# Substitutions in a nanobody against Vagococcus 50S ribosomal protein L7

The target was 50S ribosomal protein L7 from Vagococcus.

Target sequence: MTNKDKFLNLLGLATKAGKLISGDETTLKGVRSGKPKLVIVATDASEATIKKFRDKCDYYETPILVTCTKAELSYAIGKSRAIIGVCDNGFSRKMSELMKEE

Starting nanobody, numbered sequentially rather than by an antibody scheme: QLQLQESGPGLVKPSETLSLTCTVSGGSVSDWKFQWGWIRQPPGKGLEWIGHIYYSGSTKYNPSLENRVTISVDTSKNQFSLKLSSVTAADTAVYYCARSPLLSGRWRHRGQGTLVTVSS

A model of the two together, with the target as the first chain:
């Protein structure tokens, strides 16, 4: 299995465990309050959306990944979303470790 | 609150190894959410990223330097270090240690910098 496959599997497990928030405004509010420990933005989100989340995550010192297409993320979590916040340190650390190696 | 302080010799002879240490206070080198890096600025030039290290010991290096660079972390002392081998006058620069959020590359938190001169 590739690291991307493992990442998407972990994202699915985090969904099942109730450890995610998702969507533009919900995730943005979460970042401001420190709720997600990792933010994921789809590679095919608009440039403006990617910049918005990169800037906010930088300000609030929240790790961010711009990875996977919206289709791939949506399939893993079972709803149509380009933006996801992972609200658990364990999942967030493991998912970040998988993607920093590529 | 977060403080990063560079230490090491200010003068290094050509062909020898430049060795610097960054001491971290008000934060932890073991914090998985951050990466710890070295940046330099040669006289009259812009900032150049040298490389960085994660809490796990994994590293990434600037490809132009990677065969001469080692970055390591000492969690017991809350420090990370730079070794740059086979130095020349082109390696004369102000060297900064820095912290960035994991996967960000935005080196907002930096030490004051230390000048290292490579000279005979």

All structures and outcomes here were predicted by a model, and none was checked by experiment.

1. With Y54→K, the predicted interaction with the target was essentially unaffected. The binder's Y54, in CDR2, had rested against target K100. The lysine variant could not be placed reliably, so there were no contacts to explain why the swap was tolerated. The starting sequence remained the working design.

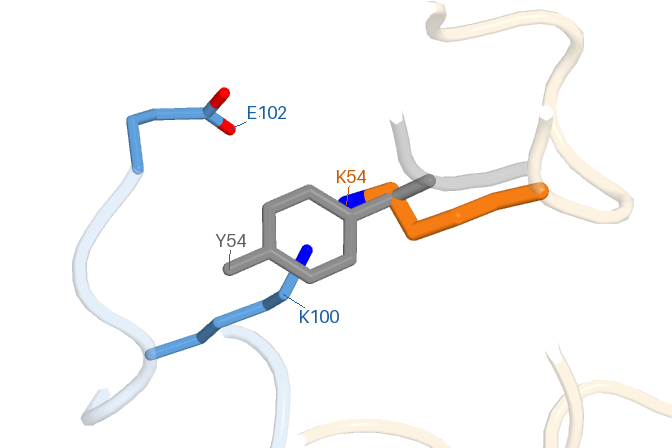
Y54→K beside target K100 and E102, with the old side chain in gray, the new one in orange and target residues in blue. The close-ups each come from a single predicted structure, whose polar contacts are dashed; the description keeps to bonds found in a majority of the models.

2. As a result of W32→F, predicted affinity was lost. This CDR1 tryptophan had lain across target P63, S92, R93 and S96, spanning a loop and a helix. The variant's pose was uncertain, but a single ring probably covered that patch less well than the broad indole. W32 stayed.

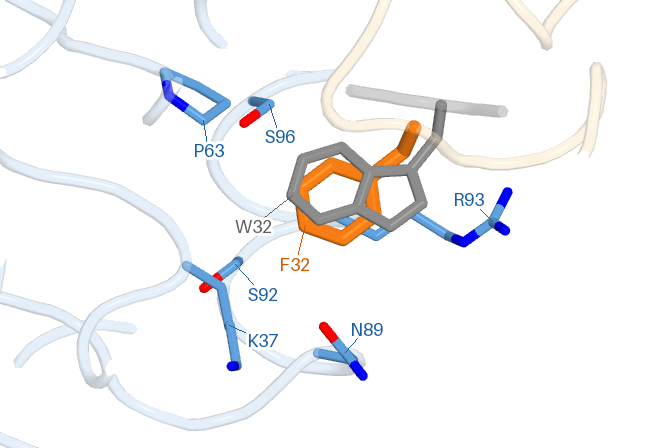
W32→F with target K37, P63, N89, S92, R93 and S96.

3. Next came K60→R, which tended to leave modelled binding alone. The CDR2 lysine had only grazed target K100 and E102, and no dependable pose emerged with arginine. Exchanging one positive side chain for another at the rim presumably mattered little, and the substitution was not kept.

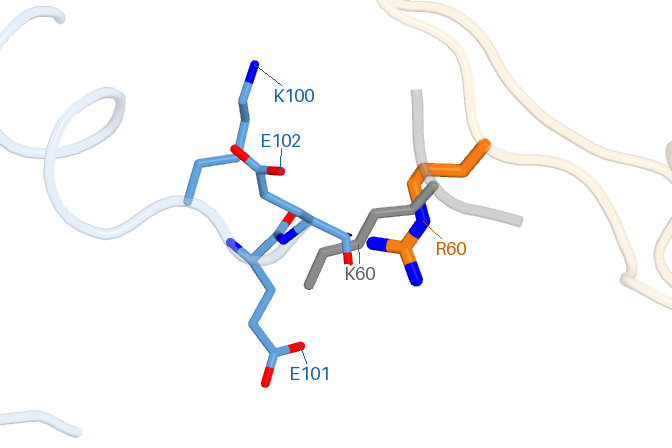
K60→R with target K100, E101 and E102.

4. The computed interaction between the target and the W32→Y variant suffered. Again the pose was unreliable. Tyrosine's hydroxyl apparently could not make up for the ring surface that tryptophan had laid over target P63 and the nearby helix, so W32 was retained.

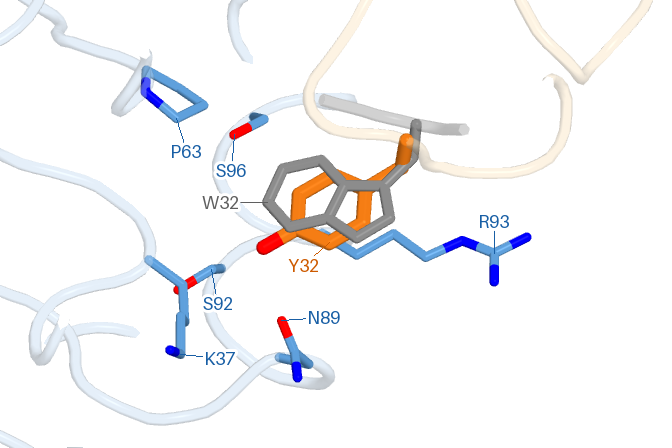
W32→Y with target K37, P63, N89, S92, R93 and S96.

5. S104→T brought a large gain in predicted affinity. In CDR3, serine had hardly reached target D58, whereas threonine hydrogen-bonded to it and packed against both C57 and D58. Nearby, binder P101 met target D58, binder L102 made a backbone-to-backbone hydrogen bond with target I64, and the backbone of binder L103 bonded to target R54. Threonine keeps the hydroxyl and adds a methyl branch, which may have filled a gap and steadied the loop. This became the working design.

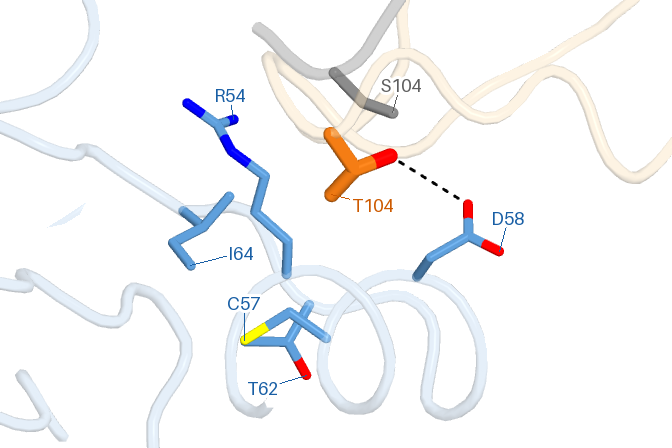
S104→T with target R54, C57, D58, T62 and I64.

6. Consider P101→V, which improved modelled binding. Proline in this CDR3 position had touched target D58 and E61, and valine extended the contact to T62 and P63. Binder R108 also gained a hydrogen bond to the target's D58 backbone. These additions seemingly outweighed losing the backbone bonds to target I64 and R54 and the contact of binder W32 with S96. V101 was carried forward alongside T104.

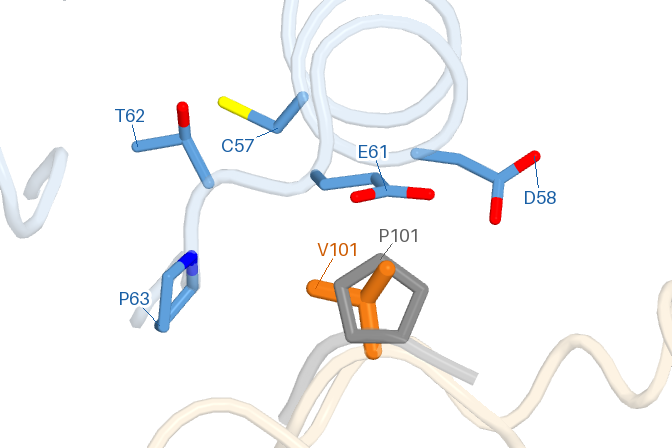
P101→V with target C57, D58, E61, T62 and P63.

7. With F34→V, the predicted interaction weakened. The CDR1 phenylalanine had leaned on target E61, while valine made no lasting contact, and binder V101 came away from target D58. The backbone bonds to target I64 and R54 returned but did not rescue the variant. Valine was probably too short, and F34 stayed.

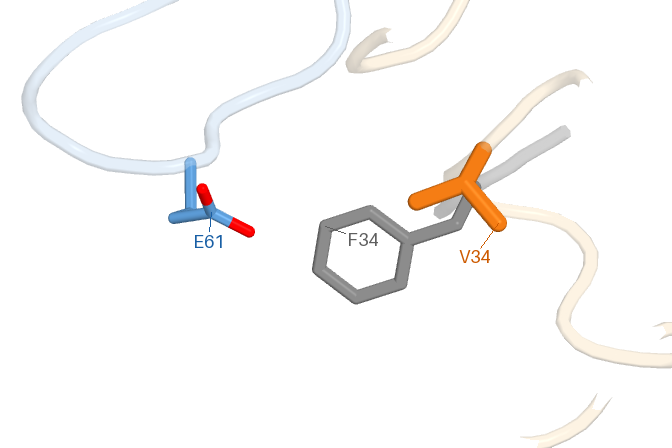
F34→V with target E61.

8. As a result of R106→W, computed affinity fell. The CDR3 arginine had formed a salt bridge with target D55 and lain along R54 and D58. Tryptophan kept only D58, and that residue lost its packing with binder V101 and its backbone bond with binder R108. A bulky neutral ring seemed to offer nothing in exchange, and it was dropped.

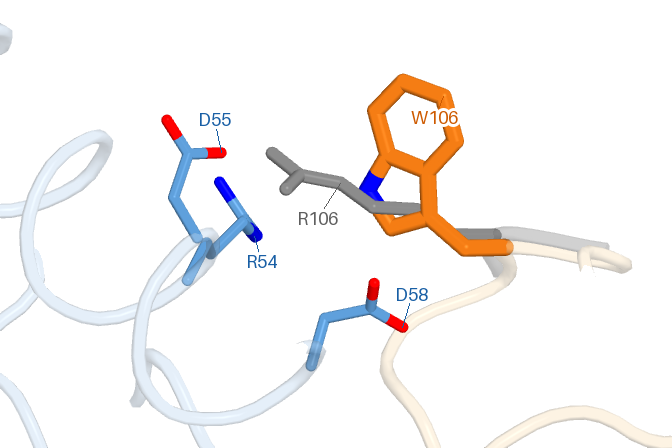
R106→W with target R54, D55 and D58.

9. This step tried W32→V, which made predicted binding far worse. In the working design, the tryptophan covered target K37, P63, S92 and R93, whereas the valine variant had no trustworthy pose. Together with steps 2 and 4, this suggested that the patch needed a large, flat side chain. The working design was unchanged.

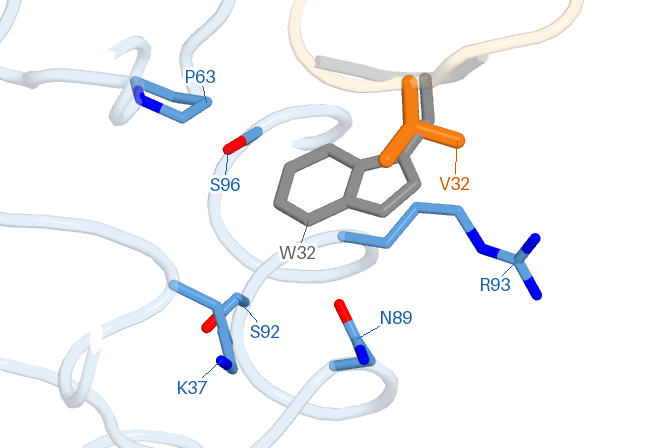
W32→V laid onto the earlier design's pose, with target K37, P63, N89, S92, R93 and S96.

10. The modelled interaction between the target and the K33→L variant suffered. Both side chains sat against target P63 from CDR1, so the local contact did not explain the result. The cost may have been indirect, since binder V101 left target D58 and binder R108 lost its bond to the D58 backbone. K33 was kept.

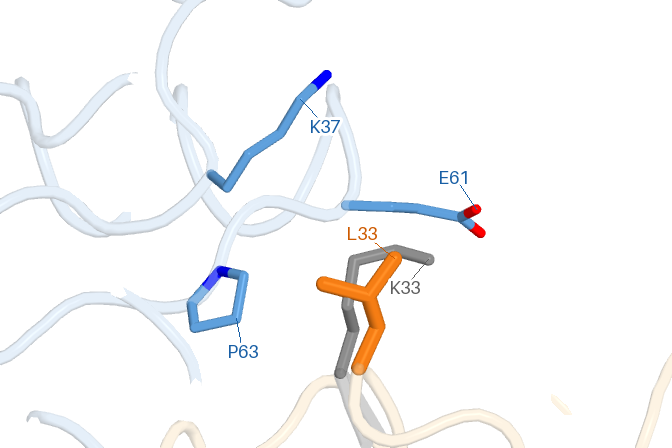
K33→L with target K37, E61 and P63.

11. When S58→Q and R106→V were made together, predicted affinity was lost. In CDR2, glutamine preserved serine's hydrogen bond to target K100 and added one to E101. In CDR3, valine held on to target D58 but gave up R54 and the D55 salt bridge, while binder V101 lost its D58 contact. This step alone could not divide the blame, and neither substitution was adopted.

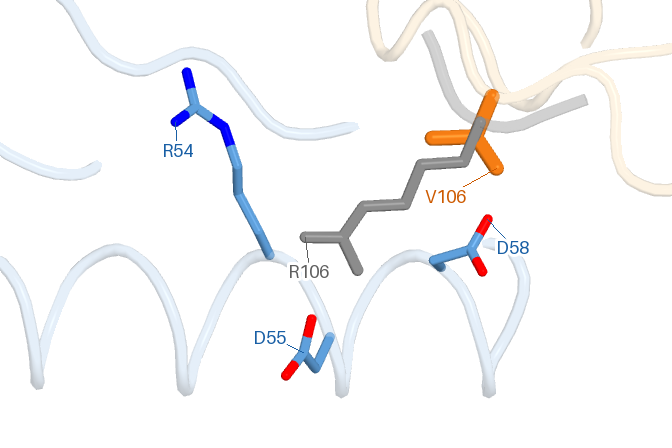
R106→V with target R54, D55 and D58.

12. Then came F34→L, which tended to worsen computed binding. Like valine, leucine failed to maintain the contact with target E61. The backbone bonds to target I64 and R54 reappeared and binder W32 regained S96, but binder Y55 and V101 lost packing on target R93 and D58, respectively. Hydrophobicity alone did not seem to replace the ring, so F34 remained.

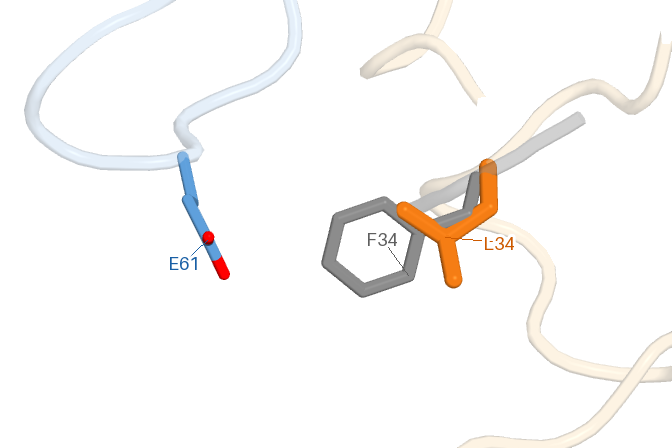
F34→L with target E61.

13. With Y55→R, the predicted interaction stayed about the same. The CDR2 tyrosine had packed against target R93 and E97 and hydrogen-bonded to E97. Arginine formed a salt bridge with E97 but brought its positive charge close to R93, and binder R106 likewise sat near target R54. Attraction and repulsion plausibly cancelled, and Y55 stayed.

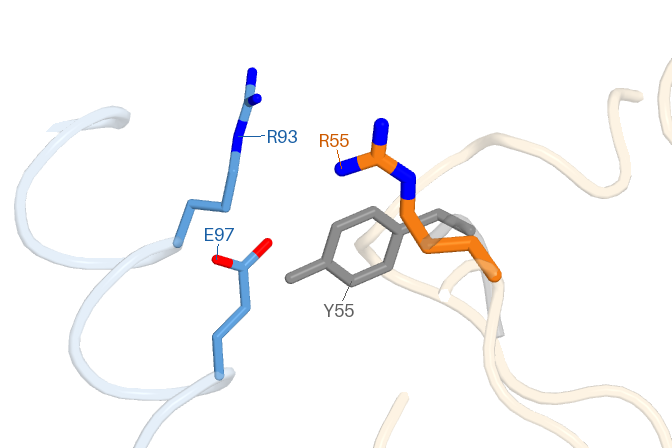
Y55→R with target R93 and E97.

14. As a result of R106→V alone, modelled affinity dropped. Valine again touched only target D58, giving up R54 and the D55 salt bridge, and binder R108 lost its bond to the D58 backbone. This substitution was therefore enough to account for the decline in step 11. It was not carried forward.

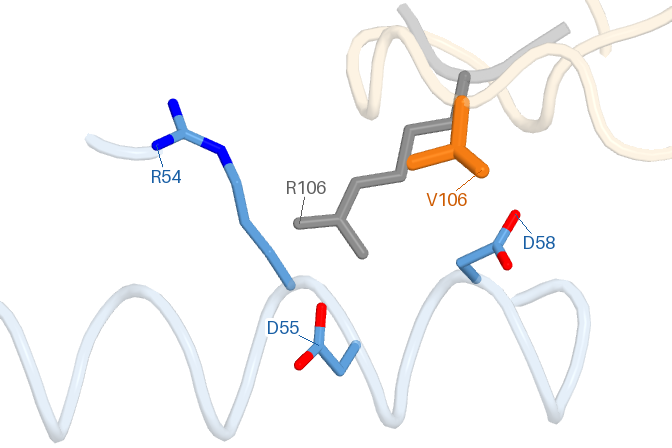
R106→V with target R54, D55 and D58.

15. Consider V101→Q with R106→H, a pair that greatly worsened predicted binding. Glutamine bonded to the target's D58 backbone and still touched E61, but no longer covered T62 and P63. Histidine found no stable partner. Binder L102 also left target P63, although binder W32 gained a hydrogen bond to N89. The broad loss of CDR3 packing was the likely cause, with neither substitution's share isolated, and both were discarded.

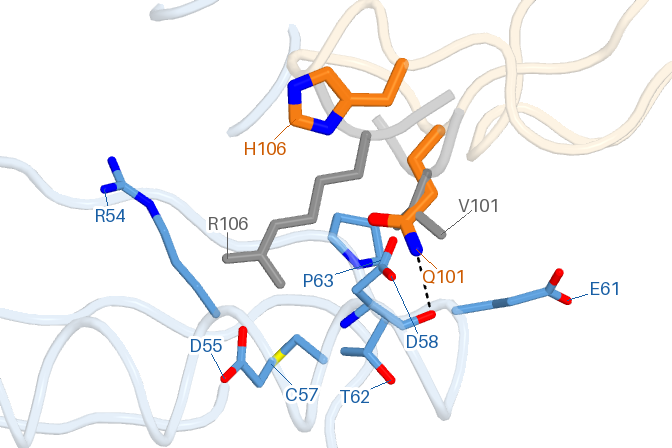
V101→Q and R106→H with target R54, D55, C57, D58, E61, T62 and P63.

16. With Y55→Q and L102→F together, the computed interaction was largely unaffected. Glutamine traded tyrosine's contacts for a hydrogen bond to target R93. In CDR3, phenylalanine kept leucine's contact with target P63, reached S96 and K100, and restored the backbone bond to I64. Meanwhile, binder V101 lost target P63 and binder L103 lost target L65. Gains and losses may have balanced, and the working design stood.

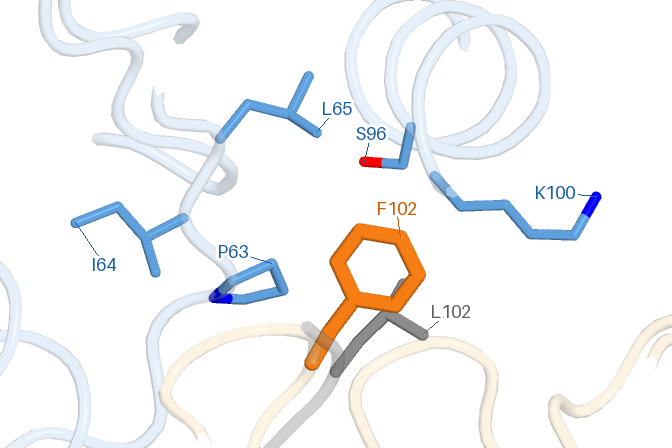
L102→F with target P63, I64, L65, S96 and K100.

17. As a result of L103→G and R106→I, predicted affinity rose greatly. Glycine gave up leucine's packing against target L65 and K100, but its backbone bonded to R54. Isoleucine touched only target D58, without the D55 salt bridge. Binder L102 regained its backbone bond to target I64, binder S58 bonded to the K100 backbone, and binder W32 recovered S96, while binder Y55 and V101 stopped packing on R93 and P63, respectively. Glycine's flexibility may have let CDR3 settle better against the target, but neither substitution was tested alone, so the credit belonged to the pair. Both were kept.

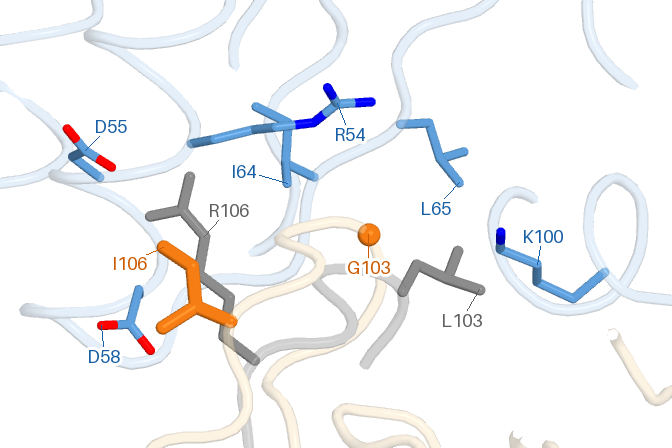
L103→G and R106→I with target R54, D55, D58, I64, L65 and K100.

The best design overall carried P101→V, L103→G, S104→T and R106→I. It was predicted to bind far better than the start, and its interface was modelled with confidence.

Final sequence: QLQLQESGPGLVKPSETLSLTCTVSGGSVSDWKFQWGWIRQPPGKGLEWIGHIYYSGSTKYNPSLENRVTISVDTSKNQFSLKLSSVTAADTAVYYCARSVLGTGIWRHRGQGTLVTVSS

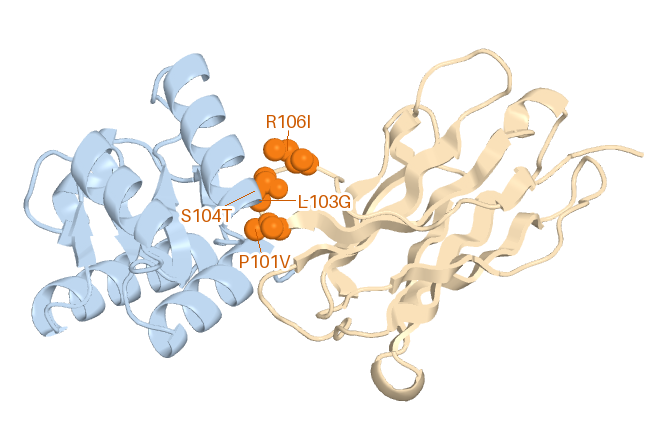
The whole final complex, with the target in pale blue, the binder in pale orange and the side chains that differ from the start as orange spheres.

The predictions favored a CDR3 fitted closely to the target's R54 to I64 stretch. That meant compact, branched side chains: valine at 101 against target D58, E61 and T62, and threonine at 104 against C57 and D58. Glycine at 103 was favored together with isoleucine at 106. In the best design, the binder's backbone at 102 and 103 bonded to target I64 and R54, although those bonds also appeared in poorer variants. Binder R99 and R108, never varied, supplied salt bridges to target E61 and D58.

In CDR1, the predictions favored a broad tryptophan at 32 over target P63, S92, R93 and S96, along with lysine at 33 and an aromatic ring at 34. CDR2, facing target R93, E97 and K100, appeared more tolerant. The changes to avoid were smaller side chains at 32, leucine at 33, aliphatic replacements at 34, glutamine at 101 paired with histidine at 106, and giving up R106 for tryptophan or valine while leucine still occupied 103.